Nanobody designs against RecX

The starting design was a 122-residue nanobody (VHH) modelled against the regulatory protein RecX from a Candidatus Gottesmanbacteria bacterium, possibly a single domain of it. Every structure and outcome here was computed, and none was measured in an experiment.

Target sequence: MADYDPYPKLLNAAFRFVSYRPRSQKEIRDFLEKKLKKYKLYAPTVIGKIMDRLKELGYVDDTKFAAWWVEQRSLHRPKGKRLLVEELRRKGIFTQTIILDERLLAAAAAKKKLPRWKLLSPLEKKKKMYDFLGRRGFSFEVIRTVVDEVLGKIYTGEEVE

Starting design: QVQLQESGGGLVQAGGSLRLSCAASGSISGINAMGWYRQAPGKEREFVATIYNDGGTMYADSVKGRFTISRDNAKNTVYLQMNSLKPEDTAVYYCAVFTPSSSSPDSIYEYWGQGTQVTVSS

In silico complex, binder last:
């Protein structure tokens, strides 16, 4: 009891946590803080020591995590830069630079979604597509371009004034 | 769904070697990491080694330098070469596969093998 050192047990838990998938530094810190709270342990330096060990071994790298995250979020349901930046911010990664072909991804998403709206009017399709691509985090310029390419330009009375 | 088939366990003298294999089948296109974990009687399951899709590897401190994880992508098989075995390595070794959910990488599907016994005699 008096000689308890939480470092070995928490280090093993951290290795296990990281072994499932790449983790950001913030994710690992939050995980260890939760473990310390659960175990009711006061060990003010242990998280820093574990993080230093993980960095020394090359098992945590926020740059590699960010690249992996963007790849995962793009595989099946493509996302735009706005959503990915916000998701990375929640993971403790503050970047405004993501290399992504938003037009290609938004066009692919639009074409995959369009058959679900085959019975809607052209104006209803346009509204649904704007809402859908907006929720996916694509920029307005990308959305406008893709909607025009996929659905064709749709004129309303507002455009003829 | 992923199915895992482990092989290669057994009894070996201290200082000896074993090679574990784990073949993955089923819906394997989303596999992010394949790894080995072990559980000795009365102890919690602990991490041994993992290999990620990009070829990166991770080892527990207790096995680093003695164990080598590798992957044959064509066979969807992960291997654990265990050298310089010690009685402390005696455990049931489990293969595991981890696939991130398509909706969020915060959700991980876990698939575990049934385990293979490794016994290292002194």
């Amino acid at each position: 009891m008096a000689d308890y050192d939480p470092y070995p047990k928490l280090l093993n838990a951290a290795f296990r946590f990281v072994s499932y998938r790449p983790r950001s530094q913030k994710e690992i810190r939050d995980f260890l803080e939760k473990k310390l709270k659960k175990y009711k342990l006061y060990a003010p330096t242990v998280i820093g020591k574990i993080m230093d060990r993980l960095k020394e071994l090359g098992y945590v790298d926020d740059t590699k995590f960010a690249a992996w995250w963007v790849e995962q979020r793009s595989l099946h349901r493509p996302k735009g830069k706005r959503l990915l930046v916000e998701e990375l911010r929640r993971k403790g990664i503050f970047t405004q630079t993501i290399i992504l072909d938003e037009r290609l991804l938004a066009a692919a998403a639009a074409k995959k979604k369009l058959p679900r709206w085959k019975l809607l009017s052209p104006l209803e399709k346009k509204k649904k597509m704007y809402d859908f691509l907006g929720r996916r985090g694509f920029s307005f310029e990308v959305i406008r371009t893709v909607v025009d390419e996929v659905l064709g330009k749709i004129y309303t009375g507002e455009e003829v004034e | 769904q992923v199915q895992l088939q482990e092989s290669g366990g057994g009894l070996v003298q201290a200082g000896g070697s074993l090679r574990l294999s784990c073949a993955a089948s089923g819906s394997i296109s989303g596999i992010n990491a394949m790894g080995w974990y072990r559980q000795a009687p009365g102890k919690e399951r602990e991490f041994v080694a993992t290999i990620y899709n990009d070829g990166g590897t991770m080892y527990a401190d207790s096995v680093k330098g003695r164990f080598t994880i590798s992957r044959d992508n064509a066979k969807n098989t992960v291997y654990l070469q265990m050298n310089s075995l010690k009685p402390e390595d005696t455990a049931v070794y489990y293969c595991a596969v981890f696939t991130p959910s398509s909706s969020s990488p915060d959700s991980i599907y876990e698939y575990w093998g049934q385990g293979t016994q490794v016994t290292v005699s002194s």

Numbering runs sequentially along each chain and follows no antibody scheme. The nanobody's framework and CDR2 lay along the target's helix around Phe15 to Tyr20. CDR1 met the target's Tyr20 and Trp68, and CDR3 reached across its Arg21 to the stretch from Trp68 to His76. Each mutant was made from the best design so far, called the parent, and compared with it. All edits were in the binder.

Mutant 1. T50H, M58T and S103L were combined. Thr50 had hydrogen-bonded to the backbone of target Ser19, Met58 had covered target Phe15, Val18, Ser19 and Tyr59, and the Ser103 backbone had bonded to target Arg73. The mutant came out far behind in the prediction, with no reliable placement on the target. Histidine may have been too bulky beside Ser19, though no edit could be singled out.

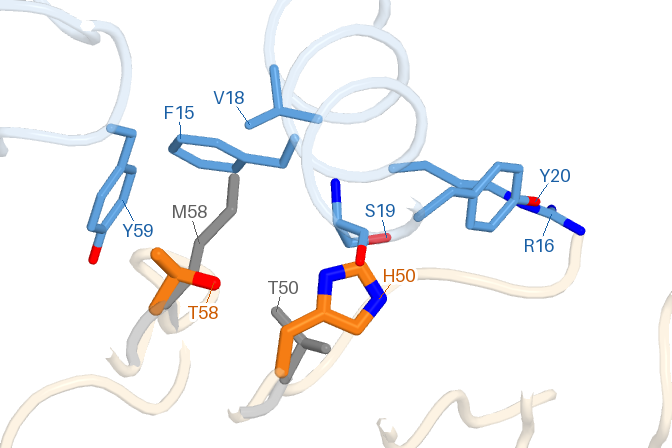
M58T and T50H laid onto the parent's pose near target Phe15, Ser19 and Tyr59, with old side chains gray, new ones orange and target residues blue. Only one of the repeated predictions is pictured each time, with dashes for its possible hydrogen bonds; a bond that most other predictions lack is treated as absent in the text.

Mutant 2. M58I alone replaced the CDR2 methionine that lay against target Phe15, Val18, Ser19 and Tyr59. It was predicted to strengthen binding, and this mutant became the parent. Ile58 touched only Val18 and Tyr59 of those residues. A stiffer, branched side chain may have suited this hydrophobic patch better despite its shorter reach.

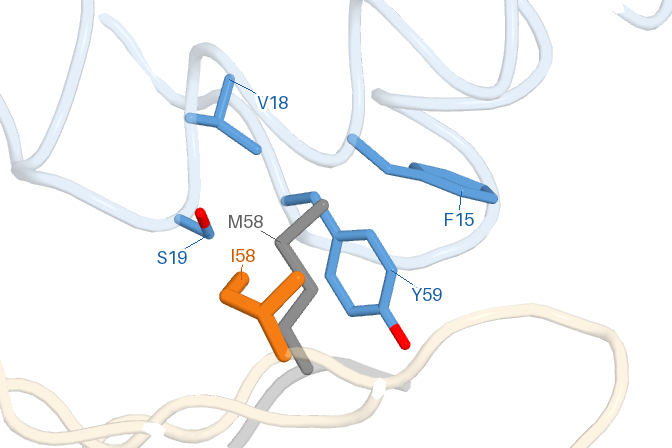
M58I beside target Phe15, Val18, Ser19 and Tyr59.

Mutant 3. The edits were I58G, D106S and I108K. Ile58 had rested on target Val18 and Tyr59, and Ile108 on target Tyr20 and Arg21. Asp106 had formed salt bridges with target Arg21 and Lys91, while lying near the like charge of target Glu27. Predicted binding weakened greatly, and the model settled on no dependable pose. Removing an acid and adding a lysine beside Arg21 probably made a poor charge match.

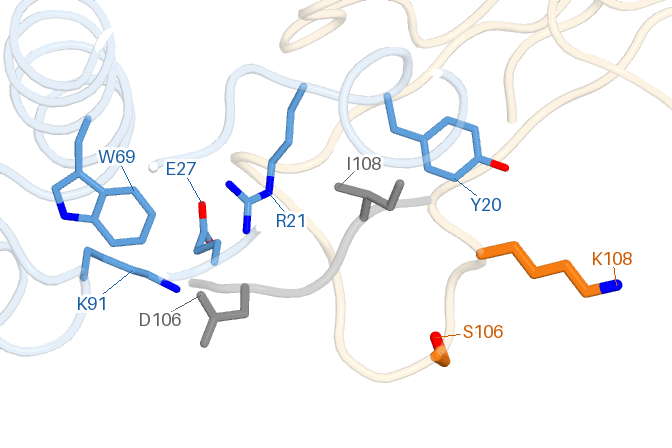
D106S and I108K laid onto the parent's pose near target Arg21, Glu27 and Lys91.

Mutant 4. Y52F removed the hydroxyl from a CDR2 tyrosine that had hydrogen-bonded to the backbone of target Val18 and packed against target Arg21 and Pro22. This mutant fell behind in the prediction. Phe52 kept the packing and added target Ser19, but the hydrogen bond was gone. Elsewhere, binder Pro105 gained a backbone bond to Arg21, and binder Ile108 left target Tyr20. The hydroxyl seemed to supply an anchor that the ring could not replace.

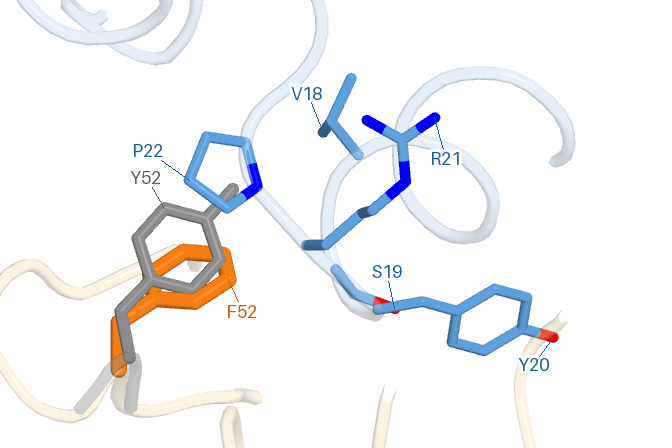
Y52F beside target Val18, Ser19, Arg21 and Pro22.

Mutant 5. N32S in CDR1 came with S102P and S103D in CDR3. In the parent, Asn32 had leaned on target Arg21, and neither serine had a steady contact. The prediction put this mutant ahead, and it became the parent with all three edits. Ser32 stayed against Arg21 and hydrogen-bonded to the backbone of target Tyr20. Pro102 and Asp103 both made backbone bonds to target Arg73, with Pro102 also resting on target His76 and Asp103 forming a salt bridge with target Arg77. Binder Ala33 now met target Tyr20, and binder Pro100 met target Trp68 and Gln72. A stiffer, more acidic loop plausibly suited this basic surface, but the credit could not be divided.

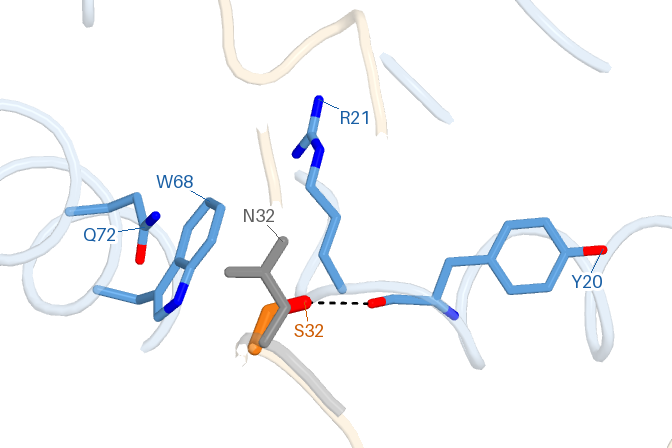
N32S beside target Tyr20, Arg21, Trp68 and Gln72.

Mutant 6. G30H, S32W and T50E were made together. Gly30 had only grazed target Gln72 and Leu75. Ser32 had bonded to the backbone of target Tyr20 and touched target Arg21, and Thr50 had bonded to the backbone of target Ser19. The edits were predicted to weaken binding severely, and no credible complex emerged. Larger side chains may not have fitted where small ones approached the target's backbone.

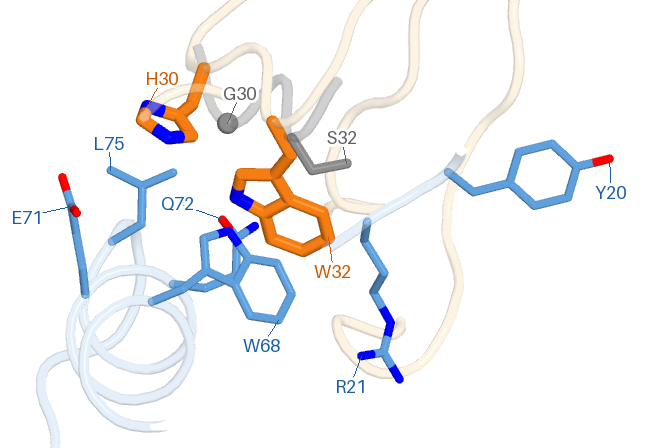
S32W and G30H laid onto the parent's pose near target Tyr20, Arg21, Gln72 and Leu75.

Mutant 7. A33S added a hydroxyl to the CDR1 alanine that sat against target Tyr20. Predicted binding was about unchanged, and the parent was kept. Ser33 hydrogen-bonded to the backbone of target Ser19 and Tyr20. Those bonds may have merely repaid the cost of taking a polar group out of water.

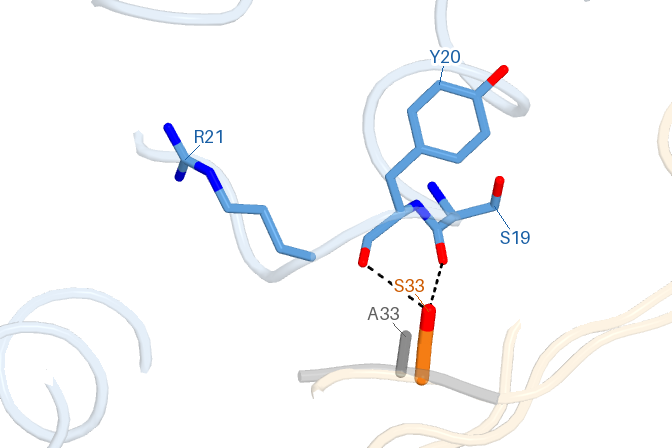
A33S beside target Ser19, Tyr20 and Arg21.

Mutant 8. Y52D put an acid in place of the tyrosine that bonded to target Val18 and lay on target Arg21 and Pro22. It came out far behind in the prediction. Asp52 formed a salt bridge with target Lys64 but kept none of the old contacts. Binder Ala33 also left target Tyr20, binder Thr50 lost its bond to target Ser19, and the binder's own Lys64 left target Leu57. The tyrosine apparently helped seat its neighbours as well.

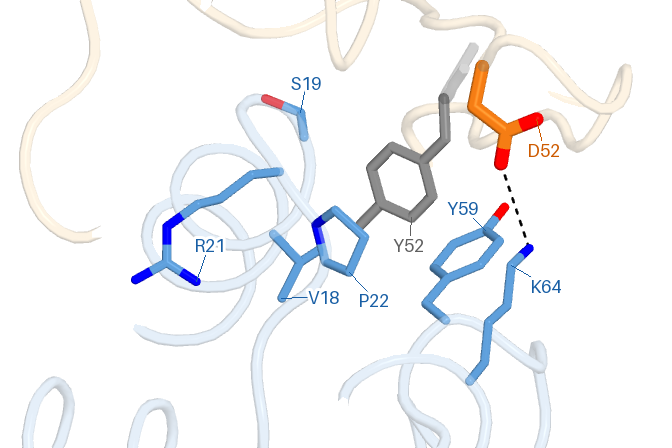
Y52D with target Val18, Arg21, Pro22 and Lys64.

Mutant 9. S101D changed a CDR3 serine that had no lasting contact with the target. The prediction was level with the parent, so the edit was dropped. Asp101 found no partner either, suggesting that negative charge gained little without a basic residue in reach.

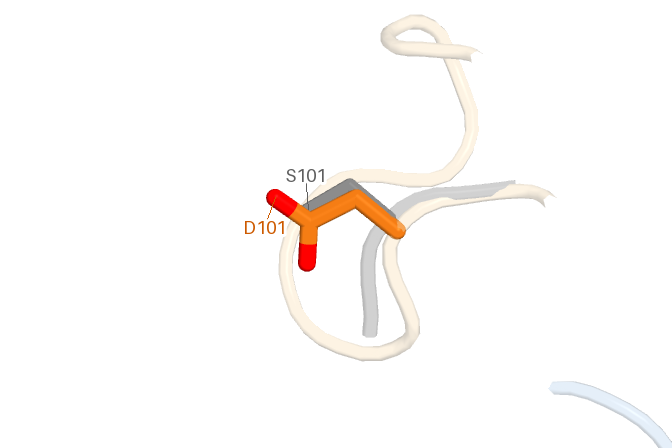
S101D, with no target residue close enough to be drawn.

Mutant 10. T50V, Y52E and Y59M all fell in CDR2. Thr50 and Tyr52 had hydrogen-bonded to the backbone of target Ser19 and Val18 respectively, and the backbone of binder Tyr59 had bonded to the target's Tyr59. This combination trailed far behind in the prediction, and its position on the target was uncertain. Losing both anchoring hydroxyls was a likely cause, in keeping with the earlier edits to Tyr52.

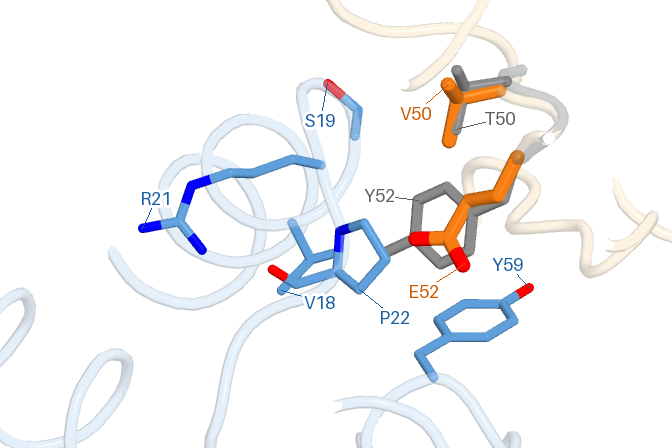
Y52E and T50V laid onto the parent's pose near target Val18, Ser19, Arg21 and Pro22.

Mutant 11. I58G was joined by D103E and S104W. Ile58 had packed against target Tyr59, Asp103 had held target Arg73 and Arg77, and Ser104 had just brushed Arg73. Binding was predicted to weaken. Gly58 scarcely reached Tyr59, Glu103 kept the backbone bond to Arg73 but lost the salt bridge, and binder Pro102 lost its bond to Arg73. Trp104 lay across target Trp69, Arg73 and Glu87, yet its added surface apparently did not offset the losses.

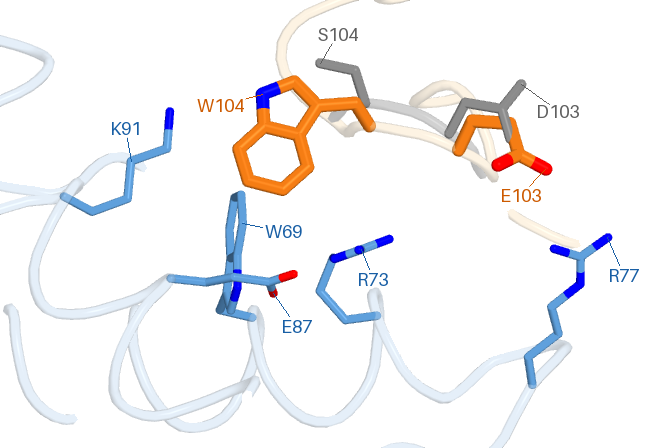
S104W and D103E near target Trp69, Arg73, Arg77 and Glu87.

Mutant 12. The edits were I58Y, F98R and P102T. Ile58 had contacted target Tyr59, Phe98 had contacted target Tyr20, and Pro102 had met target Arg73 and His76. Predicted binding weakened sharply, with no trustworthy pose. Arg98 may have been the largest problem, since it swapped aromatic packing for positive charge on an already basic face, but it was never tried alone.

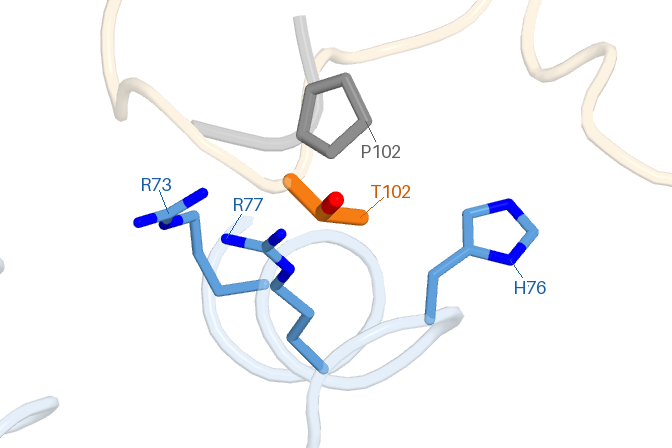
P102T near target Arg73, His76 and Arg77.

Mutant 13. Y52F returned with F98Y and P100L. Tyr52 had bonded to the backbone of target Val18, Phe98 had rested on target Tyr20, and Pro100 on target Trp68 and Gln72. The mutant ended up behind in the prediction. Tyr98 and Leu100 kept those contacts, and Leu100 added target Arg21. However, Phe52 again lacked the hydrogen bond, binder Ser32 stopped packing on Arg21, and binder Ala33 and Tyr37 stopped packing on Tyr20. As mutant 4 suggested, Y52F could have been enough to explain the setback.

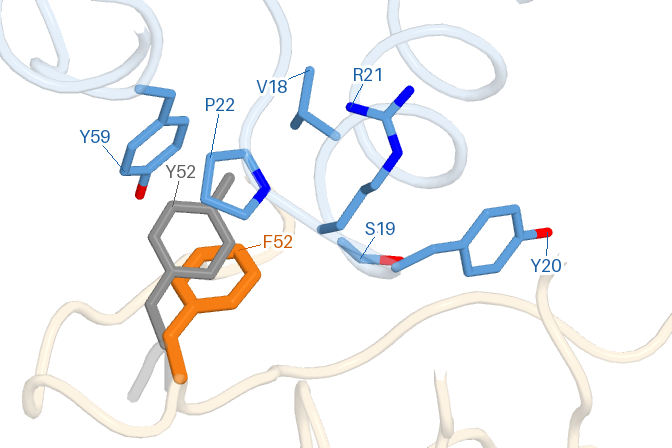
Y52F near target Val18, Ser19, Arg21 and Pro22.

Mutant 14. A33G, P100I and P102S were combined. Ala33 had touched target Tyr20, Pro100 target Trp68 and Gln72, and Pro102 target Arg73 and His76. Together the edits were predicted to weaken binding. Gly33 made no steady contact, Ile100 kept only Trp68, and Ser102 kept only the backbone bond to Arg73. Thinner packing and a looser CDR3 without these prolines may both have contributed.

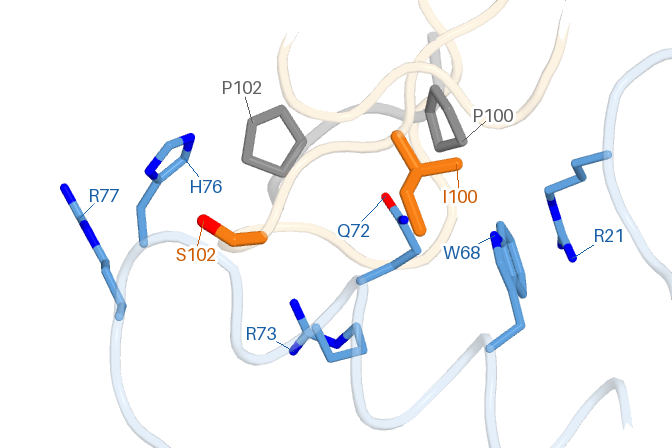
P100I and P102S near target Trp68, Gln72, Arg73 and His76.

Mutant 15. G56D gave a side chain to a CDR2 glycine that had no stable hold on the target. It made no clear difference to predicted binding and was not kept. Asp56 formed a salt bridge with target Lys64, and binder Tyr52 gained a bond to the backbone of target Arg21. These contacts did not explain the even result, though an exposed salt bridge often contributes little.

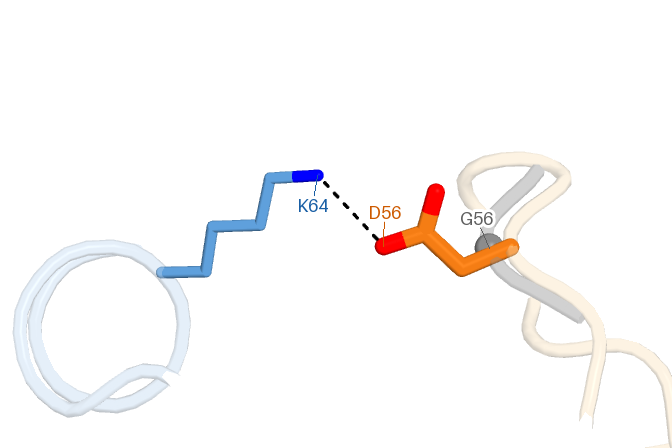
G56D beside target Lys64.

Mutant 16. T99K replaced a CDR3 threonine that had no regular partner on the target. The prediction was about even, and the parent stayed. Lys99 made no steady contact either, although binder Ala33 lost its packing on target Tyr20. The charge was probably tolerated because it lay clear of the target.

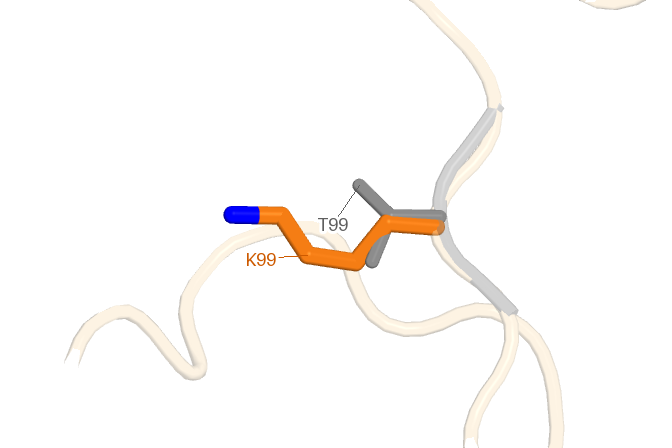
T99K, with no target residue near enough to be drawn.

The best design overall was mutant 5, carrying N32S, M58I, S102P and S103D. It came out far ahead of the starting design in the prediction, with a confidently modelled interface.

Final design: QVQLQESGGGLVQAGGSLRLSCAASGSISGISAMGWYRQAPGKEREFVATIYNDGGTIYADSVKGRFTISRDNAKNTVYLQMNSLKPEDTAVYYCAVFTPSPDSPDSIYEYWGQGTQVTVSS

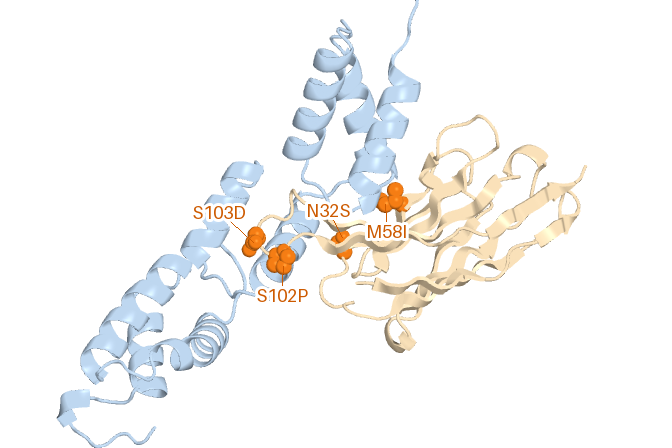
The whole final complex, with the target pale blue, the binder pale orange and side chains that differ from the start as orange spheres.

The predictions favored a binder that gripped the target's backbone from Val18 to Arg21 through hydroxyl groups. The clearest case was binder Tyr52, which needed both its ring and its hydroxyl, with the small Ser32 and Thr50 alongside it. Hydrophobic packing surrounded these anchors: binder Phe47 on target Phe15, Tyr37 and Phe98 on target Tyr20, and Ile58, preferred to methionine, on target Tyr59. In CDR3, the favored design had prolines at 100, 102 and 105 against the target's Trp68 to His76 stretch. It also placed Asp103 at target Arg77 and Asp106 at target Arg21 and Lys91.

On evidence mostly from combined edits, the predictions argued against bulk at binder positions 32 and 50, glycine at 58, and positive charge at 98 or 108. Extra charges at 56, 99 and 101 brought no predicted gain.